The starting design was an 89-residue minibinder against a DUF6378 domain-containing protein. It lay against a mostly helical site, using its first two helices and the loop between them. All structures and outcomes here come from computational prediction, not measurement, and real binding may differ.

Target sequence: MSIDSTLQERGARYGKFLDHAQITQDLKKVMRDHPGWDRLEVDQMEALEMVAHKIGRILNGDPNYDDSWRDIAGYSALVEKRLGGEAI

Starting design: SVEDIIMDYKFAYARVLARHGVEGIDLAQVDDAFDELDDDPDALDENSEIFKEAKKIAEDQINALPDAAREEAKAQLERFKERIRAAKQ

Here is the predicted structure of the unmutated complex.
Amino acid sequence: MSIDSTLQERGARYGKFLDHAQITQDLKKVMRDHPGWDRLEVDQMEALEMVAHKIGRILNGDPNYDDSWRDIAGYSALVEKRLGGEAI
Amino acid sequence: SVEDIIMDYKFAYARVLARHGVEGIDLAQVDDAFDELDDDPDALDENSEIFKEAKKIAEDQINALPDAAREEAKAQLERFKERIRAAKQ
């Protein structure tokens, strides 16, 4: 098996990785550059960054795949529960 | 289901990080690695390379955590492995 054959197989997957990574980094830059970012708690920052990660997955893949939507809901719910006074 | 077990672990790990105010951990790395387990039923064999890689990624992050968070995260990973073994029977 030649190295060119291996790179072609990984190139298709690698191309999707670069597109997803670019989308995610752009979204994070918008959030992190806003002065409101400095007022967030650590769990709020983490949740928003995971939401951005999953938005990139949706835009770069099949938007009907429900795992990304479920992940957005799940990470967001952790913050909601803390803000509602629930022990986590 | 196996999918539910994987999801439960990802959120349990995120909850540990949040409870302890942990910063600087790449949660997406763990999320991605565990999503790979969901894509291939054969990957759920503890001896598979995909499973070993996800476990290594989780363990490396856990070992970098502060002591209290580390112990709780270790317990969640052990519970995940036990639930996977039970589901494979």

On the binder's first helix, E3 and M7 met target R70, and K10 formed a salt bridge with target D71. Binder F11 and A14 rested on the surface around target Y75, while R15 and R19 reached target I88. Loop residue E23 touched target V42. On the second helix, binder L27 and A28 covered target M50, and D31, D32 and D35 faced the target's H53, K54 and R57. Each variant was compared with the parent sequence, meaning the best design up to that point.

## Variant 1: A28T, D31S, D38P

A28T, D31S and D38P together were predicted to impair binding severely, leaving no reliable bound structure. In the parent, A28 fitted against target M50 and H53, and D31 made a salt bridge with target K54 and a hydrogen bond to Y75. Serine lacks that charge, threonine is bulkier than alanine, and proline can disrupt a helix. Any of these could have contributed.

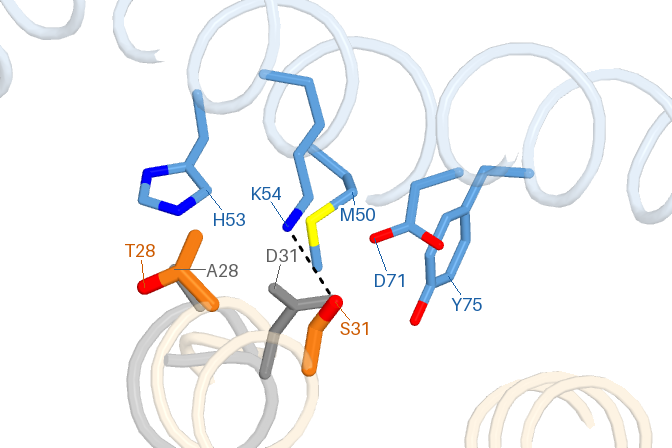
D31S and A28T near target M50, H53, K54, D71 and Y75, with old side chains in gray, new ones in orange and target residues in blue. Dashes in these pictures mark polar contacts in a single prediction; the text counts only contacts that most of the models share.

## Variant 2: K10N, R19A

With K10N and R19A, predicted binding was far weaker, and the binder could not be placed with confidence. Asparagine removed the charge that had paired with target D71. Alanine removed the long side chain that had lain along target I88, where R19 also hydrogen-bonded to the backbone. The two effects could not be separated here.

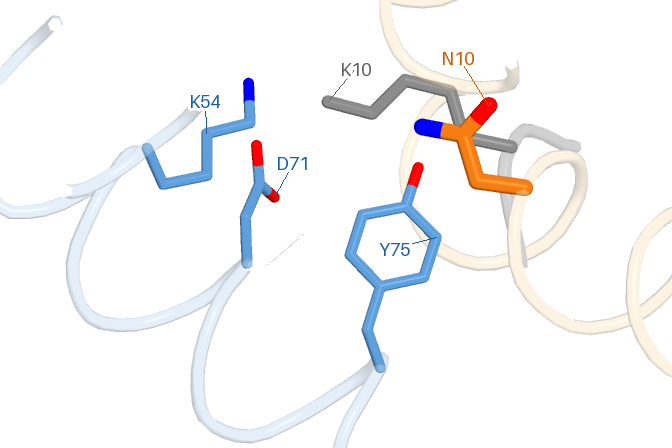
K10N laid onto the earlier design's pose, beside target K54, D71 and Y75.

## Variant 3: K10Q

K10Q alone was expected to hurt greatly, and again no dependable complex emerged. Glutamine is long and polar but neutral, so the likely cause was loss of the salt bridge to target D71. That pairing apparently outweighed any repulsion from nearby target K54, and its loss may also have been enough to explain variant 2.

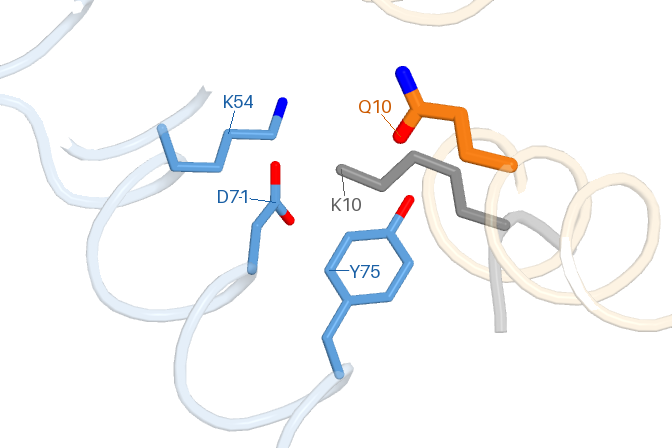
K10Q near target K54, D71 and Y75.

## Variant 4: A18D

A18D left predicted binding about the same. The alanine, on the first helix, had only grazed target D43 and I88. Aspartate made closer contact with D43 but put like charges together, so a small gain and a small penalty may have cancelled. The substitution was not kept.

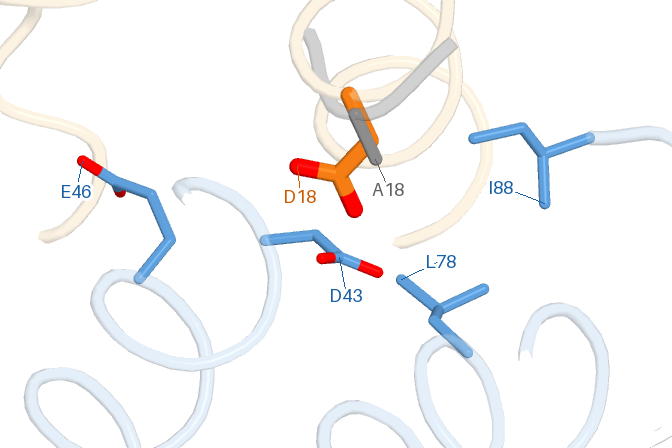
A18D with target D43, E46, L78 and I88.

## Variant 5: E23D, L27F, D31N

Combining E23D, L27F and D31N was predicted to weaken binding sharply, and the bound arrangement became uncertain. The substitutions shortened the loop residue beside target V42, enlarged the one over target M50 and Y75, and neutralized a partner of target K54. Asparagine keeps the shape of aspartate but cannot form a salt bridge, which made D31N a plausible but unproven cause.

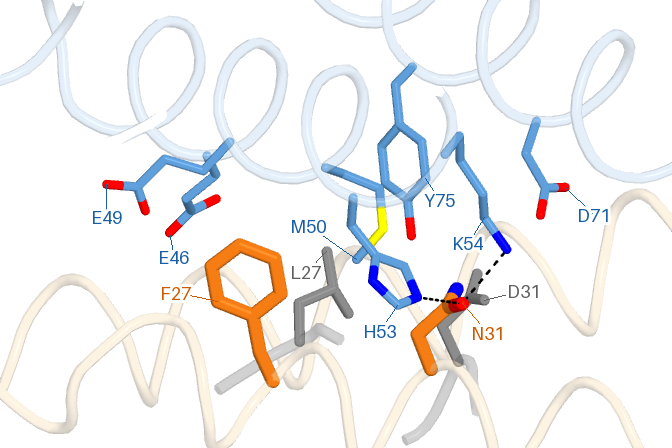
D31N and L27F among target residues including M50, H53, K54 and Y75.

## Variant 6: E3Y, L27F

Predicted binding was weaker with E3Y and L27F. Tyrosine gave up the salt bridge to target R70, but lay against D67 and R70 and hydrogen-bonded to D67. Phenylalanine touched target M50 and Y75 as leucine had, while binder R15 lost its contact with target I88. Because the complex still formed, L27F alone probably did not explain the collapse of variant 5.

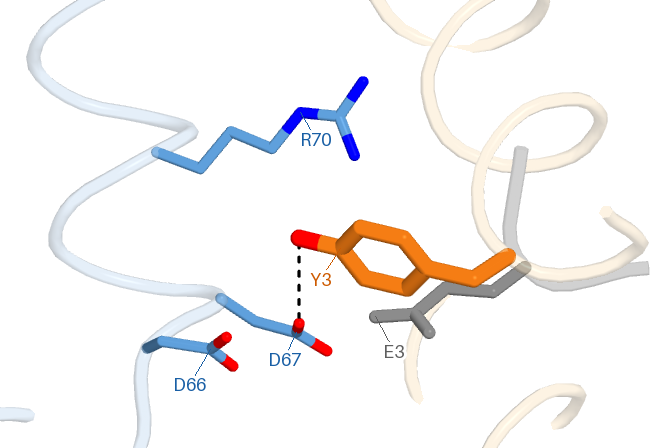
E3Y beside target D66, D67 and R70.

## Variant 7: L27Q, D31S, D35F

L27Q, D31S and D35F were expected to hurt badly, and gave no credible binding mode. Glutamine put a polar group where leucine had covered target M50 and Y75. The other substitutions stripped away the acidic partners of target K54. Both the nonpolar and the charged contacts of the second helix were thus altered at once.

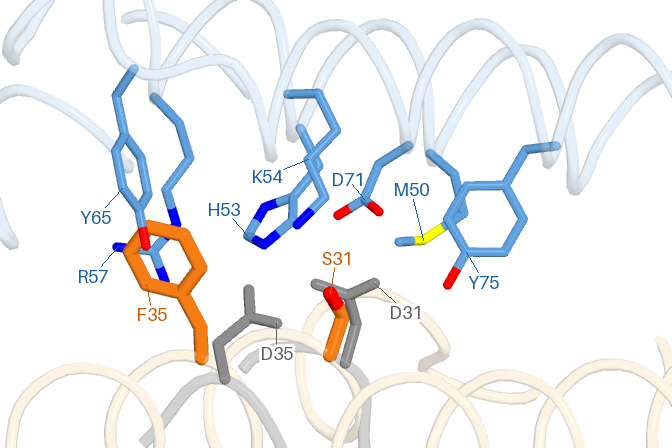
D31S and D35F laid onto the earlier design's pose, near target residues including M50, K54, R57 and Y75.

## Variant 8: M7F

M7F was predicted to improve binding. Like methionine, phenylalanine rested against target R70, so the gain came without a new partner. A flat, rigid ring may suit arginine better, since it can lie along the side chain or interact with its positive charge. This variant became the parent sequence.

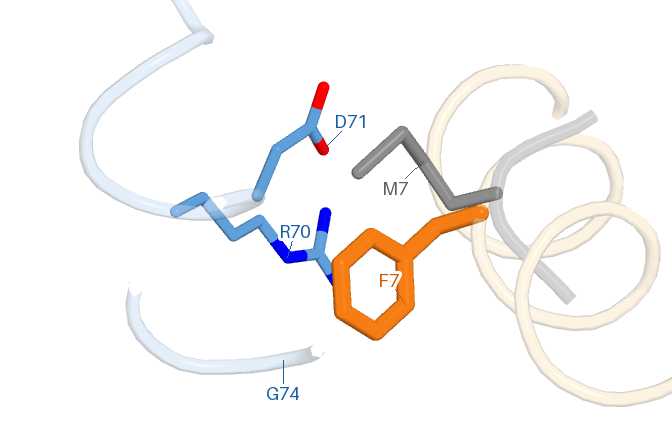
M7F with target R70, D71 and G74.

## Variant 9: F11I, R19P, D31Y

Adding F11I, R19P and D31Y made predicted binding much weaker, with no trustworthy placement on the target. Branched isoleucine replaced the ring that had covered target D71, G74 and Y75. Proline removed the arginine at target I88 and may have distorted the first helix. Tyrosine put a large neutral group where aspartate had paired with target K54. No single cause could be identified.

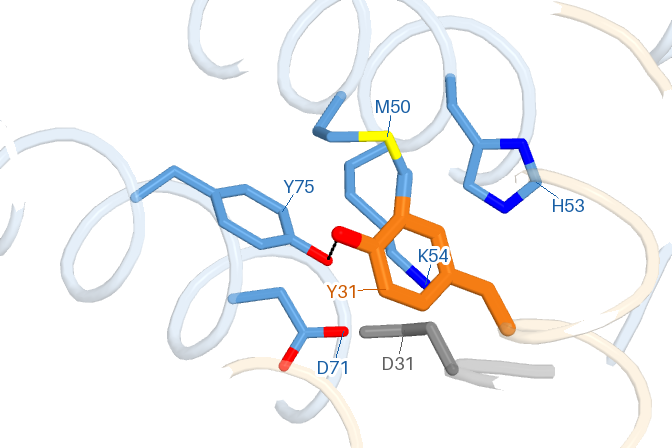
D31Y near target M50, H53, K54, D71 and Y75.

## Variant 10: R19Q, E23P

The pair R19Q and E23P was predicted to impair binding. Glutamine preserved both the contact with target I88 and the hydrogen bond to its backbone, whereas proline lost touch with target V42. That pointed toward the loop substitution, although losing the arginine could also have mattered.

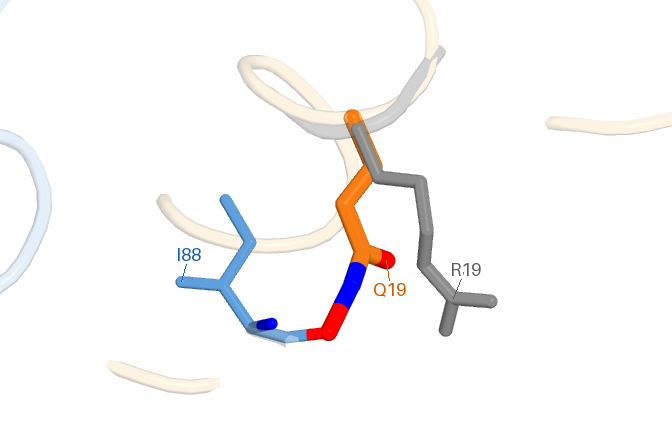
R19Q beside target I88.

## Variant 11: G21K

G21K made no appreciable difference to predicted binding. The loop glycine had no consistent contact with the target, and lysine only brushed target V42, suggesting a position at the fringe of the interface. The parent sequence was retained.

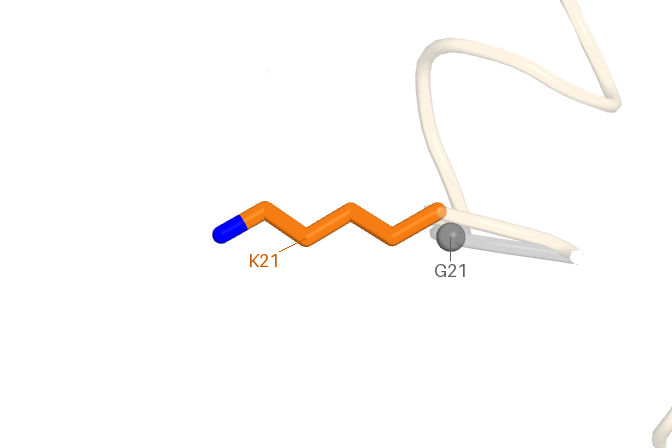
G21K, with no target residue close enough to be drawn.

## Variant 12: R15K, E23Q, D35P

Together, R15K, E23Q and D35P were predicted to weaken binding drastically, and no convincing complex remained. In this parent, R15 lay against target L78 and I88, and E23 against target V42. Their replacements were fairly conservative. D35P both removed a salt bridge to target K54 and put proline inside the second helix, making it the likeliest cause, though it was not tested alone.

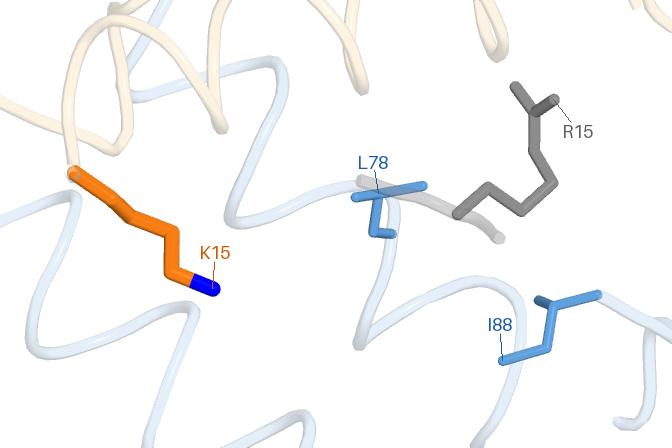
R15K laid onto the earlier design's pose, next to target L78 and I88.

## Variant 13: E3M, A18S

E3M with A18S was expected to hurt. In this parent, E3 sat near the like charge of target D67 and no longer bridged to R70. Methionine removed that repulsion but hardly reached R70, and serine skimmed target D43 and I88 much as alanine had. These local contacts did not explain the decline, although binder R15 lost its contact with target I88, as in variant 6.

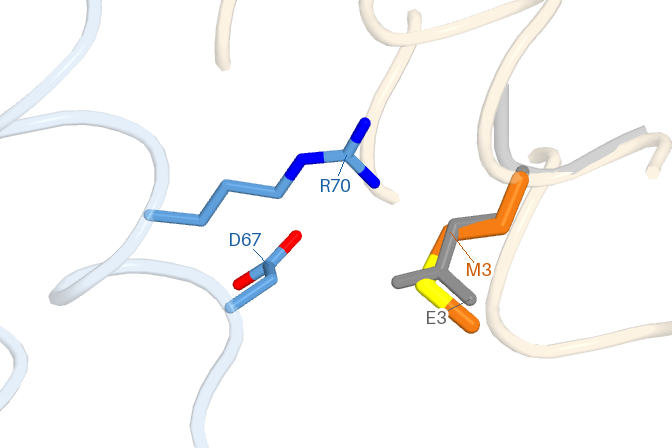
E3M near target D67 and R70.

## Variant 14: L27G

L27G by itself was predicted to impair binding heavily, leaving the binder without a well-defined position. Leucine had lain across target E46, M50 and Y75. Glycine offers no side chain to cover that surface and also destabilizes helices, so lost packing and a looser second helix were both plausible reasons.

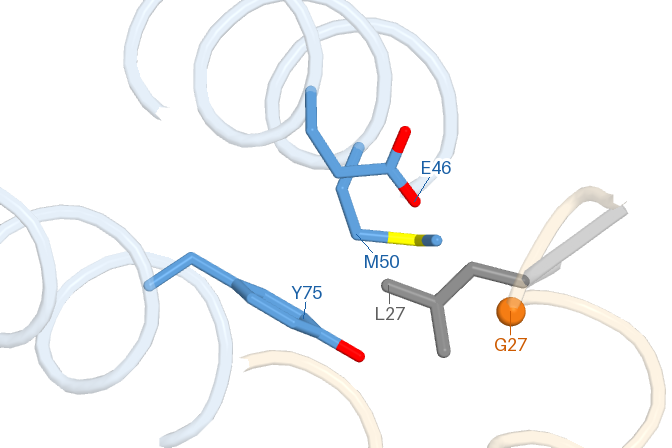
L27G with target E46, M50 and Y75.

## Variant 15: A14G, R19L

For A14G with R19L, predicted binding was far weaker and the docking unreliable. A14 had made only light contact with target Y75 and L78, but glycine may have loosened the first helix. Leucine has no polar group with which to hydrogen-bond to the backbone of target I88, something both arginine and glutamine could offer.

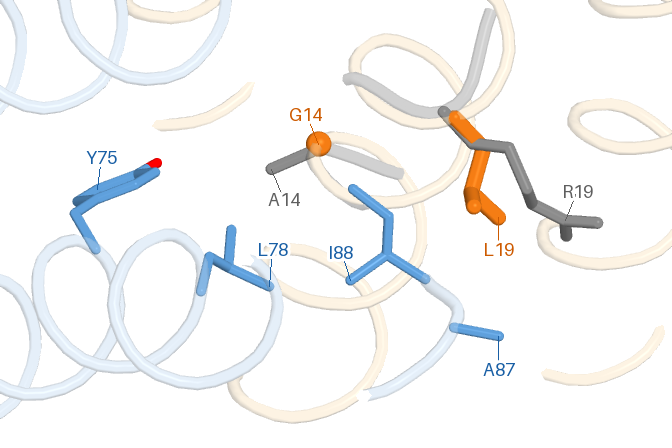
R19L and A14G laid onto the earlier design's pose, near target Y75, L78, A87 and I88.

## Variant 16: G21K, E23R

G21K and E23R were predicted to strengthen binding. Where glutamate had touched only target V42, arginine extended along V42, M45 and E46 and formed salt bridges with E46 and E49, despite coming near the positive charge of target R32. Binder D39 also gained a hydrogen bond to target Y65.

K21 again made only glancing contact with target V42 and had been neutral alone, so the gain probably came from matching R23 to this acidic patch. Both substitutions entered the parent sequence.

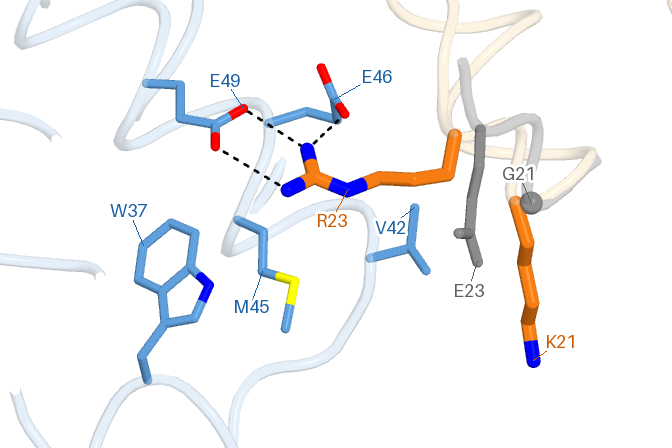
E23R and G21K with target W37, V42, M45, E46 and E49.

## Variant 17: F11M, E36Y, D38S

F11M, E36Y and D38S were expected to help. Methionine stayed against target G74 and Y75 but no longer touched D71. Around it, binder F7 gained contact with target G74 and D31 settled against target Y75, while L27 lost contact with Y75. Serine removed a negative charge near target D67, and position 36 had no persistent target contact before or after.

Repacking and reduced repulsion were both possible explanations, and no substitution could be credited alone. All were carried forward.

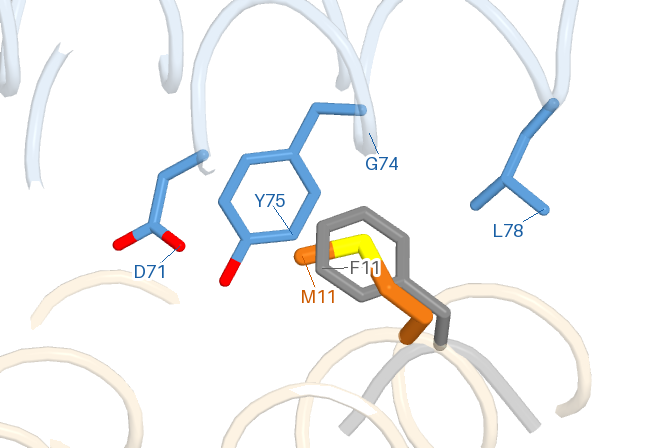
F11M with target D71, G74, Y75 and L78.

## The resulting design

Variant 17 was the best design overall, carrying M7F, F11M, G21K, E23R, E36Y and D38S. Its predicted binding was far stronger than that of the starting design, and its interface was modelled with confidence. In that model, binder D4 formed a salt bridge with target R70, and D35 paired with both target K54 and R57.

Final design: SVEDIIFDYKMAYARVLARHKVRGIDLAQVDDAFDYLSDDPDALDENSEIFKEAKKIAEDQINALPDAAREEAKAQLERFKERIRAAKQ

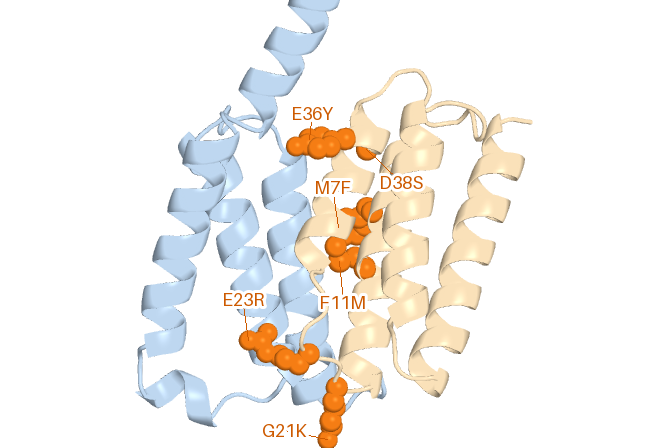
The whole final complex, with the target in pale blue, the binder in pale orange and side chains that differ from the start as orange spheres.

## What the target wants

The predictions favored nonpolar contacts flanked by matched charges. The clearest evidence came from single substitutions, which supported a positive charge at binder position 10 for target D71, leucine at 27 over target M50, and an aromatic ring at 7 against target R70. Arginine at 23, facing target E46 and E49, was also well supported.

Evidence from combined substitutions and from the modelled contacts favored methionine or phenylalanine at 11 over target G74 and Y75, and acidic residues at 31, 32 and 35 for target K54 and R57. It also favored keeping alanine at 14 and 28, and long side chains at 15 and 19 near target I88, with a hydrogen-bond donor at 19.

The predictions argued against neutralizing K10 or removing the side chain of L27. Every variant that replaced D31, or put proline or glycine into an interface helix, also fared much worse, though usually alongside other changes. Positions 18 and 21 tolerated a charged residue but offered no predicted gain on their own.